Student: The target is dTDP-6-deoxy-L-hexose 3-O-methyltransferase: MQGDIKTTLPKYVEEHLELKISLLHIDVDVYEPTMTVLENCFDRVVSGGIIMMDDYGTVPGETRAIDDFLRDKNLLIEKLPISHIPAYIRIP

The starting design is an 86-residue minibinder: HLPPNQVRAGGLTYRIRLVSRDKADPDHYIFLFEASLADPSDYKNQPFGGEPQVMLFIYKDKTEASALRRAKDSIRAFYEILRASQ

Computed backbone of the complex, before any changes:
């Protein structure tokens, strides 16, 4: 499926109503695509599932989208002291 | 036997589902890869109770091949996070 992610991602999720996500890995750099991914996919991440955010804290657009999305949610952003592992959220 | 346009690596089957153009950066695209266990019976051994589940990778990159390589490389980080949470 080709097109603008603001159009194609909601359609992908709508076509897969049974979608269950164990890992959501985001590395898109930009505010609006990051927010689009979160808005459409967050609720499909299973309990115990992981959201990995490759550029959290280093790329402003992605970081701000994640901070804005999580503002009204009670979730922790975690980071292990292992350089190749990005910041992540574990869904309770 | 795998359908065309699927890649098997490390016990997973990867499928490209979305390709979006980045208007602000025309040399780049946003790719969505979906990965699932190559053998469905292995879900019983996963930490999430044996239900079919997918891994989604949404990456900004210049090429599909580069983005797929990054998806394959990131699986280790995912398993290390799960192991550390036990």
């Amino acid at each position: 499926m080709q097109g603008d992610i603001k159009t194609t991602l909601p359609k992908y999720v709508e076509e897969h109503l049974e979608l269950k996500i164990s890992l959501l890995h985001i590395d898109v750099d930009v505010y609006e695509p990051t927010m689009t991914v979160l808005e459409n996919c967050f609720d499909r991440v299973v309990s115990g599932g992981i959201i990995m955010m490759d550029d959290y804290g280093t790329v402003p657009g992605e970081t701000r989208a994640i901070d804005d999305f999580l503002r009204d949610k009670n979730l922790l952003i975690e980071k292990l002291p292992i350089s190749h592992i990005p910041a992540y959220i574990r869904i309770p | 036997h795998l359908p065309p346009n699927q890649v098997r690596a490390g016990g997973l089957t990867y499928r490209i589902r979305l390709v979006s153009r980045d208007k602000a950066d025309p040399d780049h695209y946003i790719f969505l890869f979906e990965a699932s266990l190559a053998d469905p019976s292995d879900y019983k051994n996963q930490p999430f109770g044996g239900e079919p589940q997918v891994m989604l990778f949404i990456y900004k990159d210049k090429t599909e091949a580069s983005a797929l390589r990054r998806a394959k490389d990131s699986i280790r980080a995912f398993y290390e996070i799960l192991r550390a949470s036990q």

Where do they meet?

Tutor: Binder strand 4 pairs with the target strand running from Leu23 to Asp27. Binder helix 2 lies against target Ile50 and Ile85, while strands 2 and 3 reach the target's N-terminal region, including Tyr12. All structures and binding outcomes here are computed, not measured.

Student: Binder Ala84, in helix 2, rests on target Leu80. Is the Ala84→Ser candidate predicted to bind worse than the start?

Tutor: No, they're comparable. Serine keeps that contact, suggesting room for a small polar group. The starting design stays.

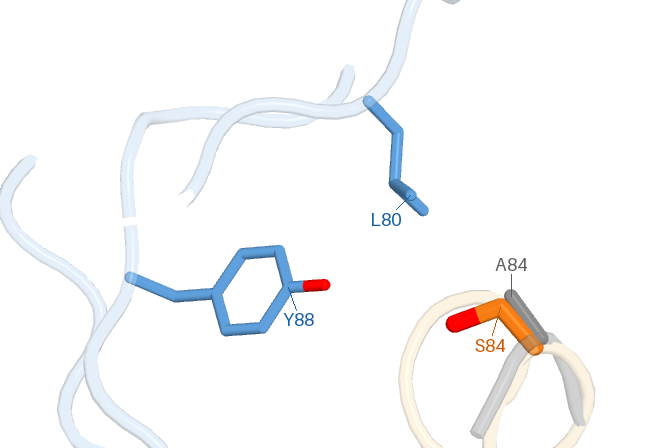
Ala84→Ser near target Leu80 and Tyr88, with the old side chain gray, the new one orange and target residues blue. Only one of the repeated predictions is pictured each time, with dashes for its possible hydrogen bonds; the text follows the consensus of the predictions, so the two can differ.

Student: In binder strand 2, Arg17 touches target Tyr12 and pairs backbones with Met1, while Lys23 grazes target Asp4. Is it correct that Arg17→Glu + Lys23→Glu outperforms the start in predicted binding?

Tutor: Incorrect; they're on par, so neither substitution is kept. Glu17 preserves the arginine's contacts. Glu23 puts a like charge near target Asp4, with no evident net cost.

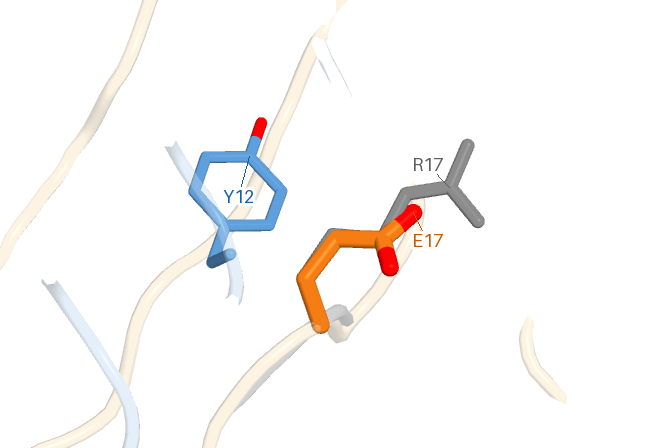
Arg17→Glu beside target Tyr12.

Student: Binder Lys60, in strand 4, pairs backbones with target Asp27 and touches Val28 and Asp29. Is Arg17→Tyr + Lys60→Tyr neutral for predicted binding?

Tutor: No, it's beneficial, and becomes the best design so far. Tyr17 touches target Tyr12 without the Met1 bond; Tyr60 keeps target Asp27 and Val28 but leaves Asp29. Binder Val19 and Ile30 gain contact with target Ile5, while binder Leu18 loses packing. That rearrangement may help, but this candidate cannot separate the substitutions.

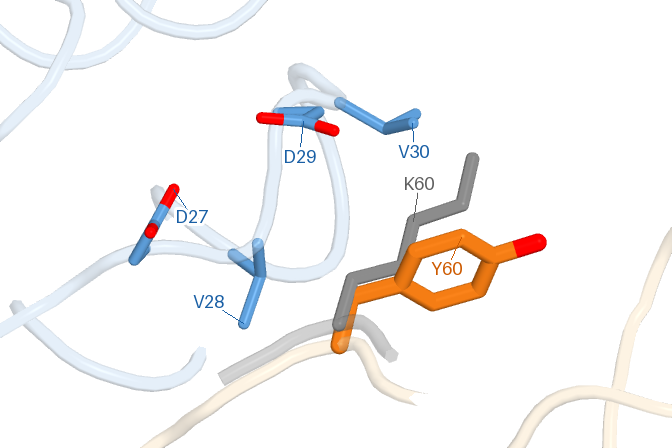
Lys60→Tyr with target Asp27, Val28, Asp29 and Val30.

Student: Binder loop residue Phe48 covers target Ser22, Val46, Gly48 and Gly49; Ser74, in binder helix 2, hydrogen-bonds to target His25. Is predicted binding lower or higher after Phe48→Gly + Ser74→Lys?

Tutor: Lower, so both are dropped. The binder's new glycine makes no lasting contact. Lys74 touches target His25 and Met52 and forms a salt bridge with Asp54, but loses the hydrogen bond. Losing either the ring's packing or that bond could be responsible.

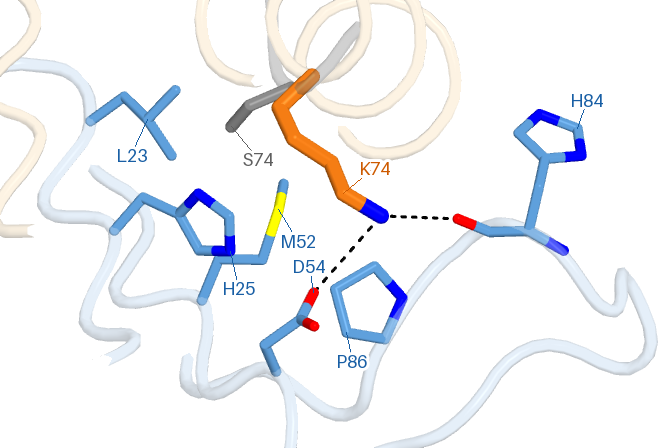
Ser74→Lys near target His25, Met52 and Asp54.

Student: Binder Tyr60 lies against target Val28; Glu80, in helix 2, hydrogen-bonds to target His84 and touches Ile85. Which describes Tyr60→Arg + Glu80→Lys: a stronger predicted binder than the best design so far, or a weaker one?

Tutor: Neither; it's equivalent and isn't adopted. Arg60 gains a salt bridge with target Asp29, while Lys80 loses the bond to target His84. The effects may cancel, or both may be small.

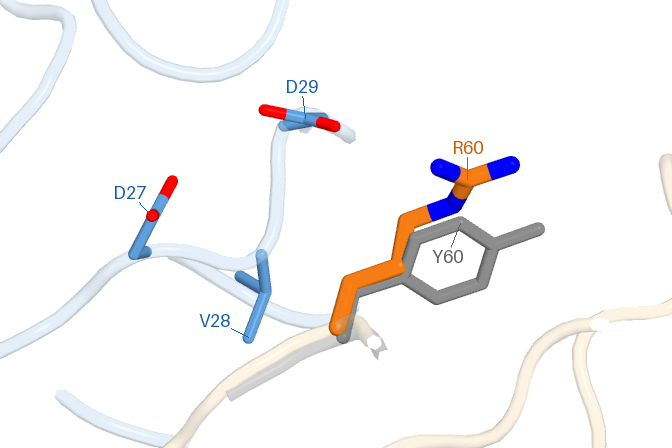
Tyr60→Arg with target Asp27, Val28 and Asp29.

Student: At that same position over target Val28, is Tyr60→Leu expected to bind worse?

Tutor: No, they're comparable, and Tyr60 stays. Leucine keeps the backbone bond to target Asp27 and touches Val28 and Asp29, so an aromatic ring appears unnecessary in this background.

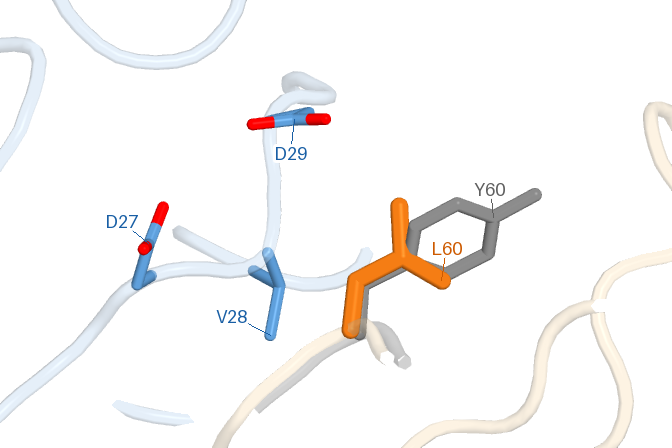
Tyr60→Leu with target Asp27, Val28 and Asp29.

Student: Returning to binder Glu80, against target His84 and Ile85, is it correct that Glu80→Gln improves modelled binding?

Tutor: Incorrect; performance is on par, so Glu80 remains. The amide keeps both the hydrogen bond and the packing, suggesting that negative charge matters little here.

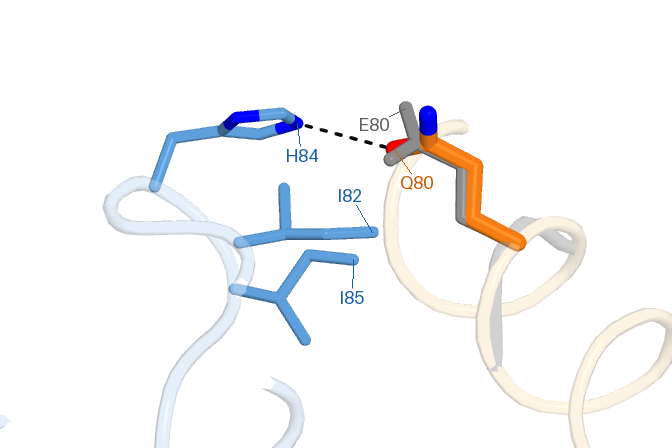
Glu80→Gln near target Ile82, His84 and Ile85.

Student: Binder Lys23 has no persistent target contact in the best design so far. Is Lys23→Tyr predicted to be neutral?

Tutor: Yes, neutral, and it isn't kept. The tyrosine only brushes target Asp4, probably burying too little surface to matter.

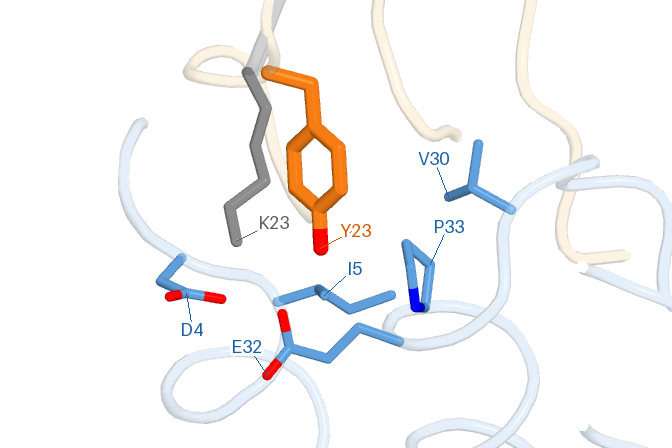
Lys23→Tyr with target Asp4, Ile5 and Pro33.

Student: Binder Leu18, in strand 2, now skims target Gln2, and binder Ala84 still meets target Leu80. Is computed binding lower or higher after Leu18→Glu + Ala84→Leu?

Tutor: Neither; it's essentially the same, and the pair is set aside. Glu18 rests on target Thr8, while Leu84 only grazes target Leu80 and Ile82. The larger side chain apparently finds no pocket to fill.

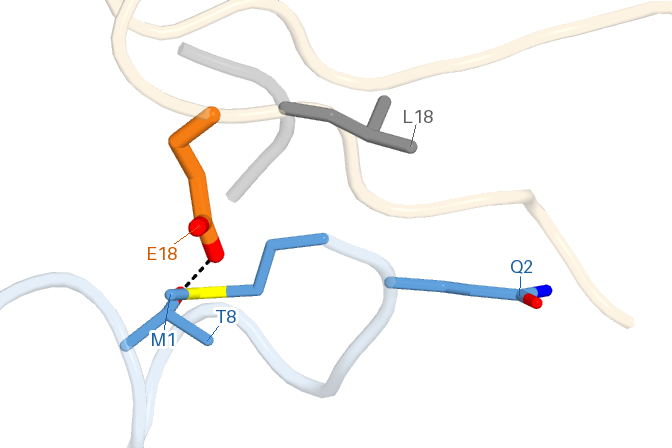
Leu18→Glu near target Met1, Gln2 and Thr8.

Student: Binder Tyr17 sits against target Tyr12. Does Tyr17→Arg give a stronger predicted binder or a weaker one?

Tutor: A far stronger one, now the best design so far. The restored arginine makes only glancing contact with target Tyr12 and His16. However, binder Val19 shifts from target Ile5 and Thr8 to Tyr12, and binder Asp22 meets target Gly3 and hydrogen-bonds to Thr8. The gain may come from how strand 2 settles, since arginine's own contacts don't explain it.

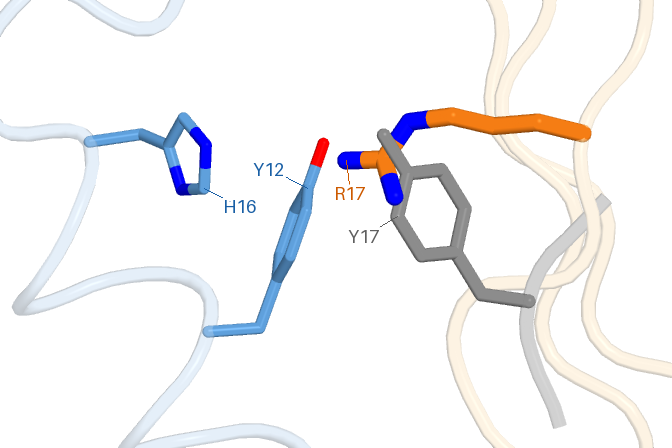
Tyr17→Arg near target Tyr12 and His16, with the old binder laid onto the new pose.

Student: Binder Gln53, in the loop before strand 4, leans on target Ser22. Is Gln53→Glu predicted to bind worse than the best design so far?

Tutor: Yes, far worse, so Gln53 stays. Glu53 still touches target Ser22, but binder Val19 and Asp22 lose their new contacts as strand 2 returns to target Met1. A charge may be costly to bury here, though the local contacts don't explain so large a drop.

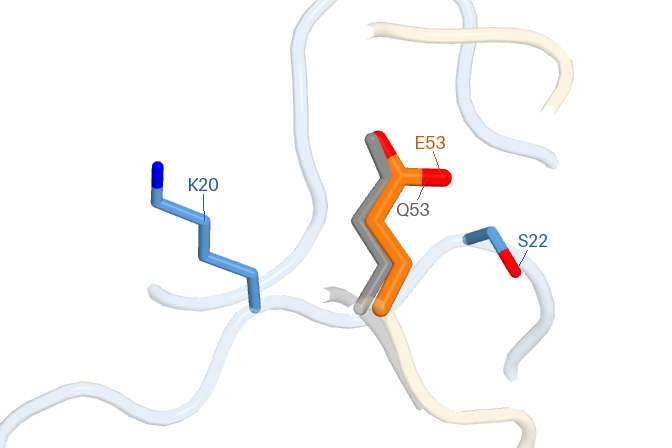
Gln53→Glu near target Lys20 and Ser22.

Student: Binder Lys23 now touches target Gln2 and pairs backbones with Gly3; binder Phe48 still covers the patch around target Val46. Is it correct that Lys23→Leu + Phe48→Gln comes out ahead in predicted binding?

Tutor: Incorrect; it's on par and isn't carried forward. Leu23 scarcely reaches target Gly3. Gln48 contacts target Val46 and Gly48 and hydrogen-bonds to the latter's backbone, perhaps compensating for the missing ring.

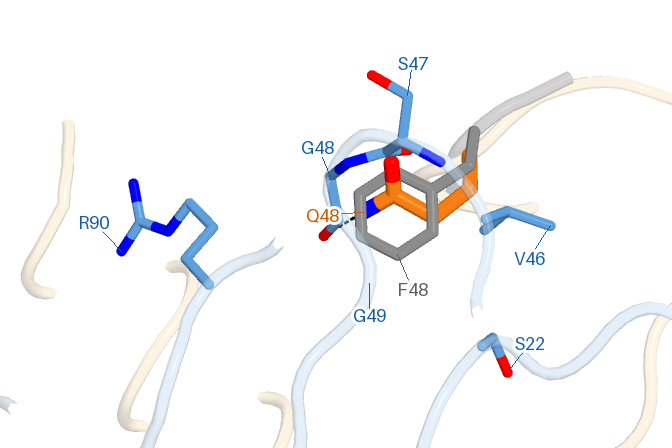
Phe48→Gln near target Ser22, Val46, Gly48 and Gly49.

Student: Binder Ile81, in helix 2, nestles among target Ile50, Ile85 and Tyr88. Is Ile81→Leu neutral for modelled binding?

Tutor: Yes, neutral; Ile81 stays. Leucine reaches the same residues, although neighbors on the binder helix lose some packing. This hydrophobic patch seems to accept either shape.

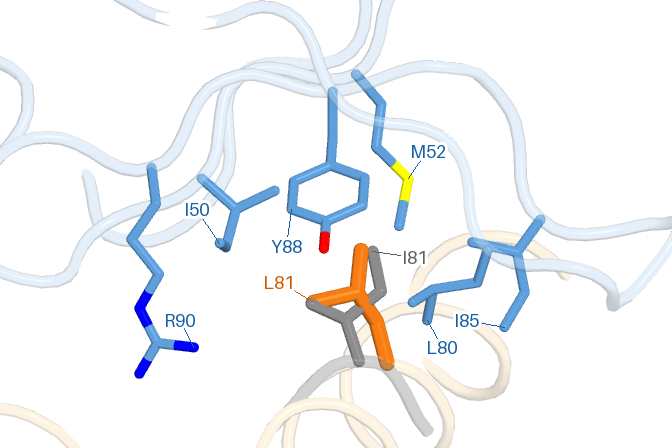
Ile81→Leu among target Ile50, Ile85 and Tyr88.

Student: Binder Leu56, in strand 4, touches target Tyr12 and Ile21 and pairs backbones with Leu23 and His25. Is predicted binding lower or higher after Leu56→Phe?

Tutor: Neither; it's essentially unchanged, so Leu56 remains. The ring additionally reaches target Leu19 and Cys41, but binder Leu32 loses target Tyr12. Extra bulk may simply trade one contact for another.

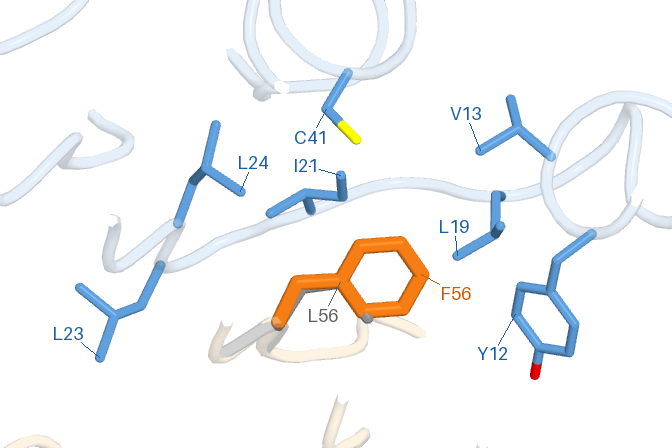
Leu56→Phe among target Tyr12, Leu19, Ile21 and Cys41.

Student: Binder Ile30, in strand 3, contacts target Ile5 and Pro33, and Phe48 lies over the target's Val46 patch. Is Ile30→Phe + Phe48→Gln a stronger or weaker predicted binder?

Tutor: A weaker one, and it's dropped. Phe30 adds target Val28; Gln48 keeps target Val46 and bonds to Ser47's backbone. Binder Val19 and Asp22 lose their hold on target Tyr12, Gly3 and Thr8. Since Gln48 is tolerated alongside Leu23, suspicion falls on Phe30's bulk, though no candidate isolates it.

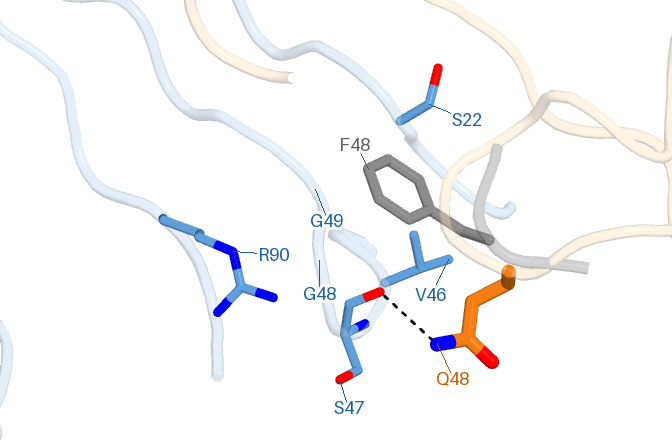
Phe48→Gln near target Val46, Ser47 and Gly48.

Student: Binder loop residue Glu51 forms a salt bridge with target Lys20, and binder Lys23 meets target Gln2 and Gly3. Is Lys23→Ile + Glu51→Pro expected to bind worse?

Tutor: No, they're comparable, and the best design so far stands. Ile23 retains the backbone bond to target Gly3, while Pro51 hardly reaches target Lys20. The salt bridge seems dispensable, perhaps because binder Gln53 picks up target Lys20 and Val46.

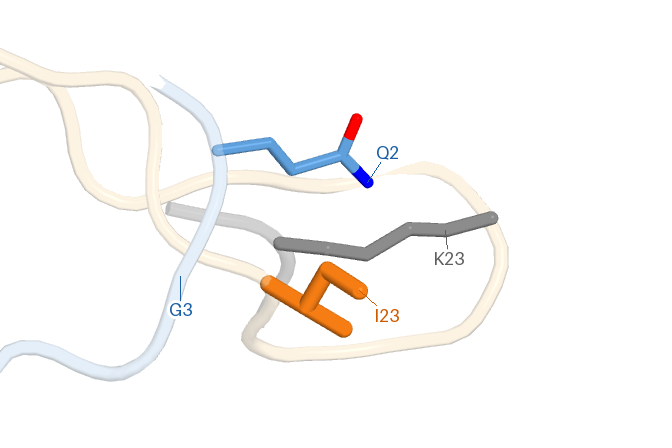
Lys23→Ile beside target Gln2 and Gly3.

Student: Which design is best overall?

Tutor: The predictions favor this sequence: HLPPNQVRAGGLTYRIRLVSRDKADPDHYIFLFEASLADPSDYKNQPFGGEPQVMLFIYYDKTEASALRRAKDSIRAFYEILRASQ

With Arg17 restored, it differs from the start only by Lys60→Tyr, yet is predicted to bind far better, with a confidently modelled interface. Tyr60 gains no new target partner, so its own contacts leave the improvement unexplained.

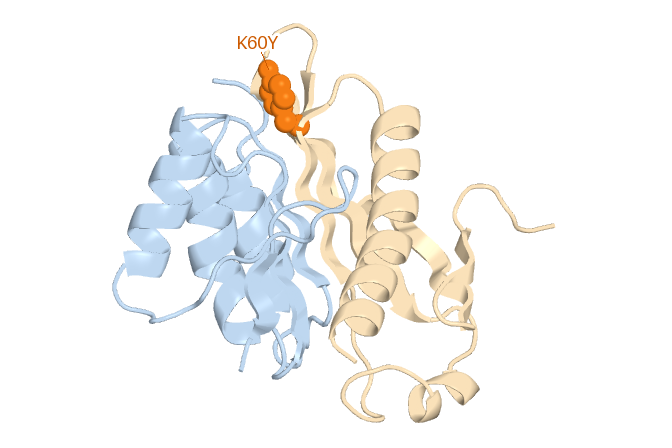
The final complex, target pale blue and binder pale orange, with the Lys60→Tyr side chain as orange spheres.

Student: What does this target want from a binder?

Tutor: The predictions favor backbone pairing from binder Val54 through Tyr60 along target Lys20 to Asp27, supported by hydrophobic side chains at binder 55 to 58. Tyrosine is favored over lysine at 60, although leucine, or arginine together with Lys80, does comparably in the Tyr17 background.

On helix 2, the favored design sets hydrophobic Phe78, Ile81 and Leu82 against target Ile50, small polar Ser74 against target His25, and positive Arg70 against target Asp27. On strand 2, arginine is favored over tyrosine at 17, with Val19 and Asp22 engaging the target's N-terminal region. The binder loop does well with uncharged Gln53 and a side chain at 48 that reaches target Val46.

The predictions argue against glutamate at binder 53, glycine at 48 combined with lysine at 74, and phenylalanine at 30 combined with glutamine at 48. The substitutions tried at binder 18, 23, 51, 80 and 84, some only in pairs, leave predicted binding about the same.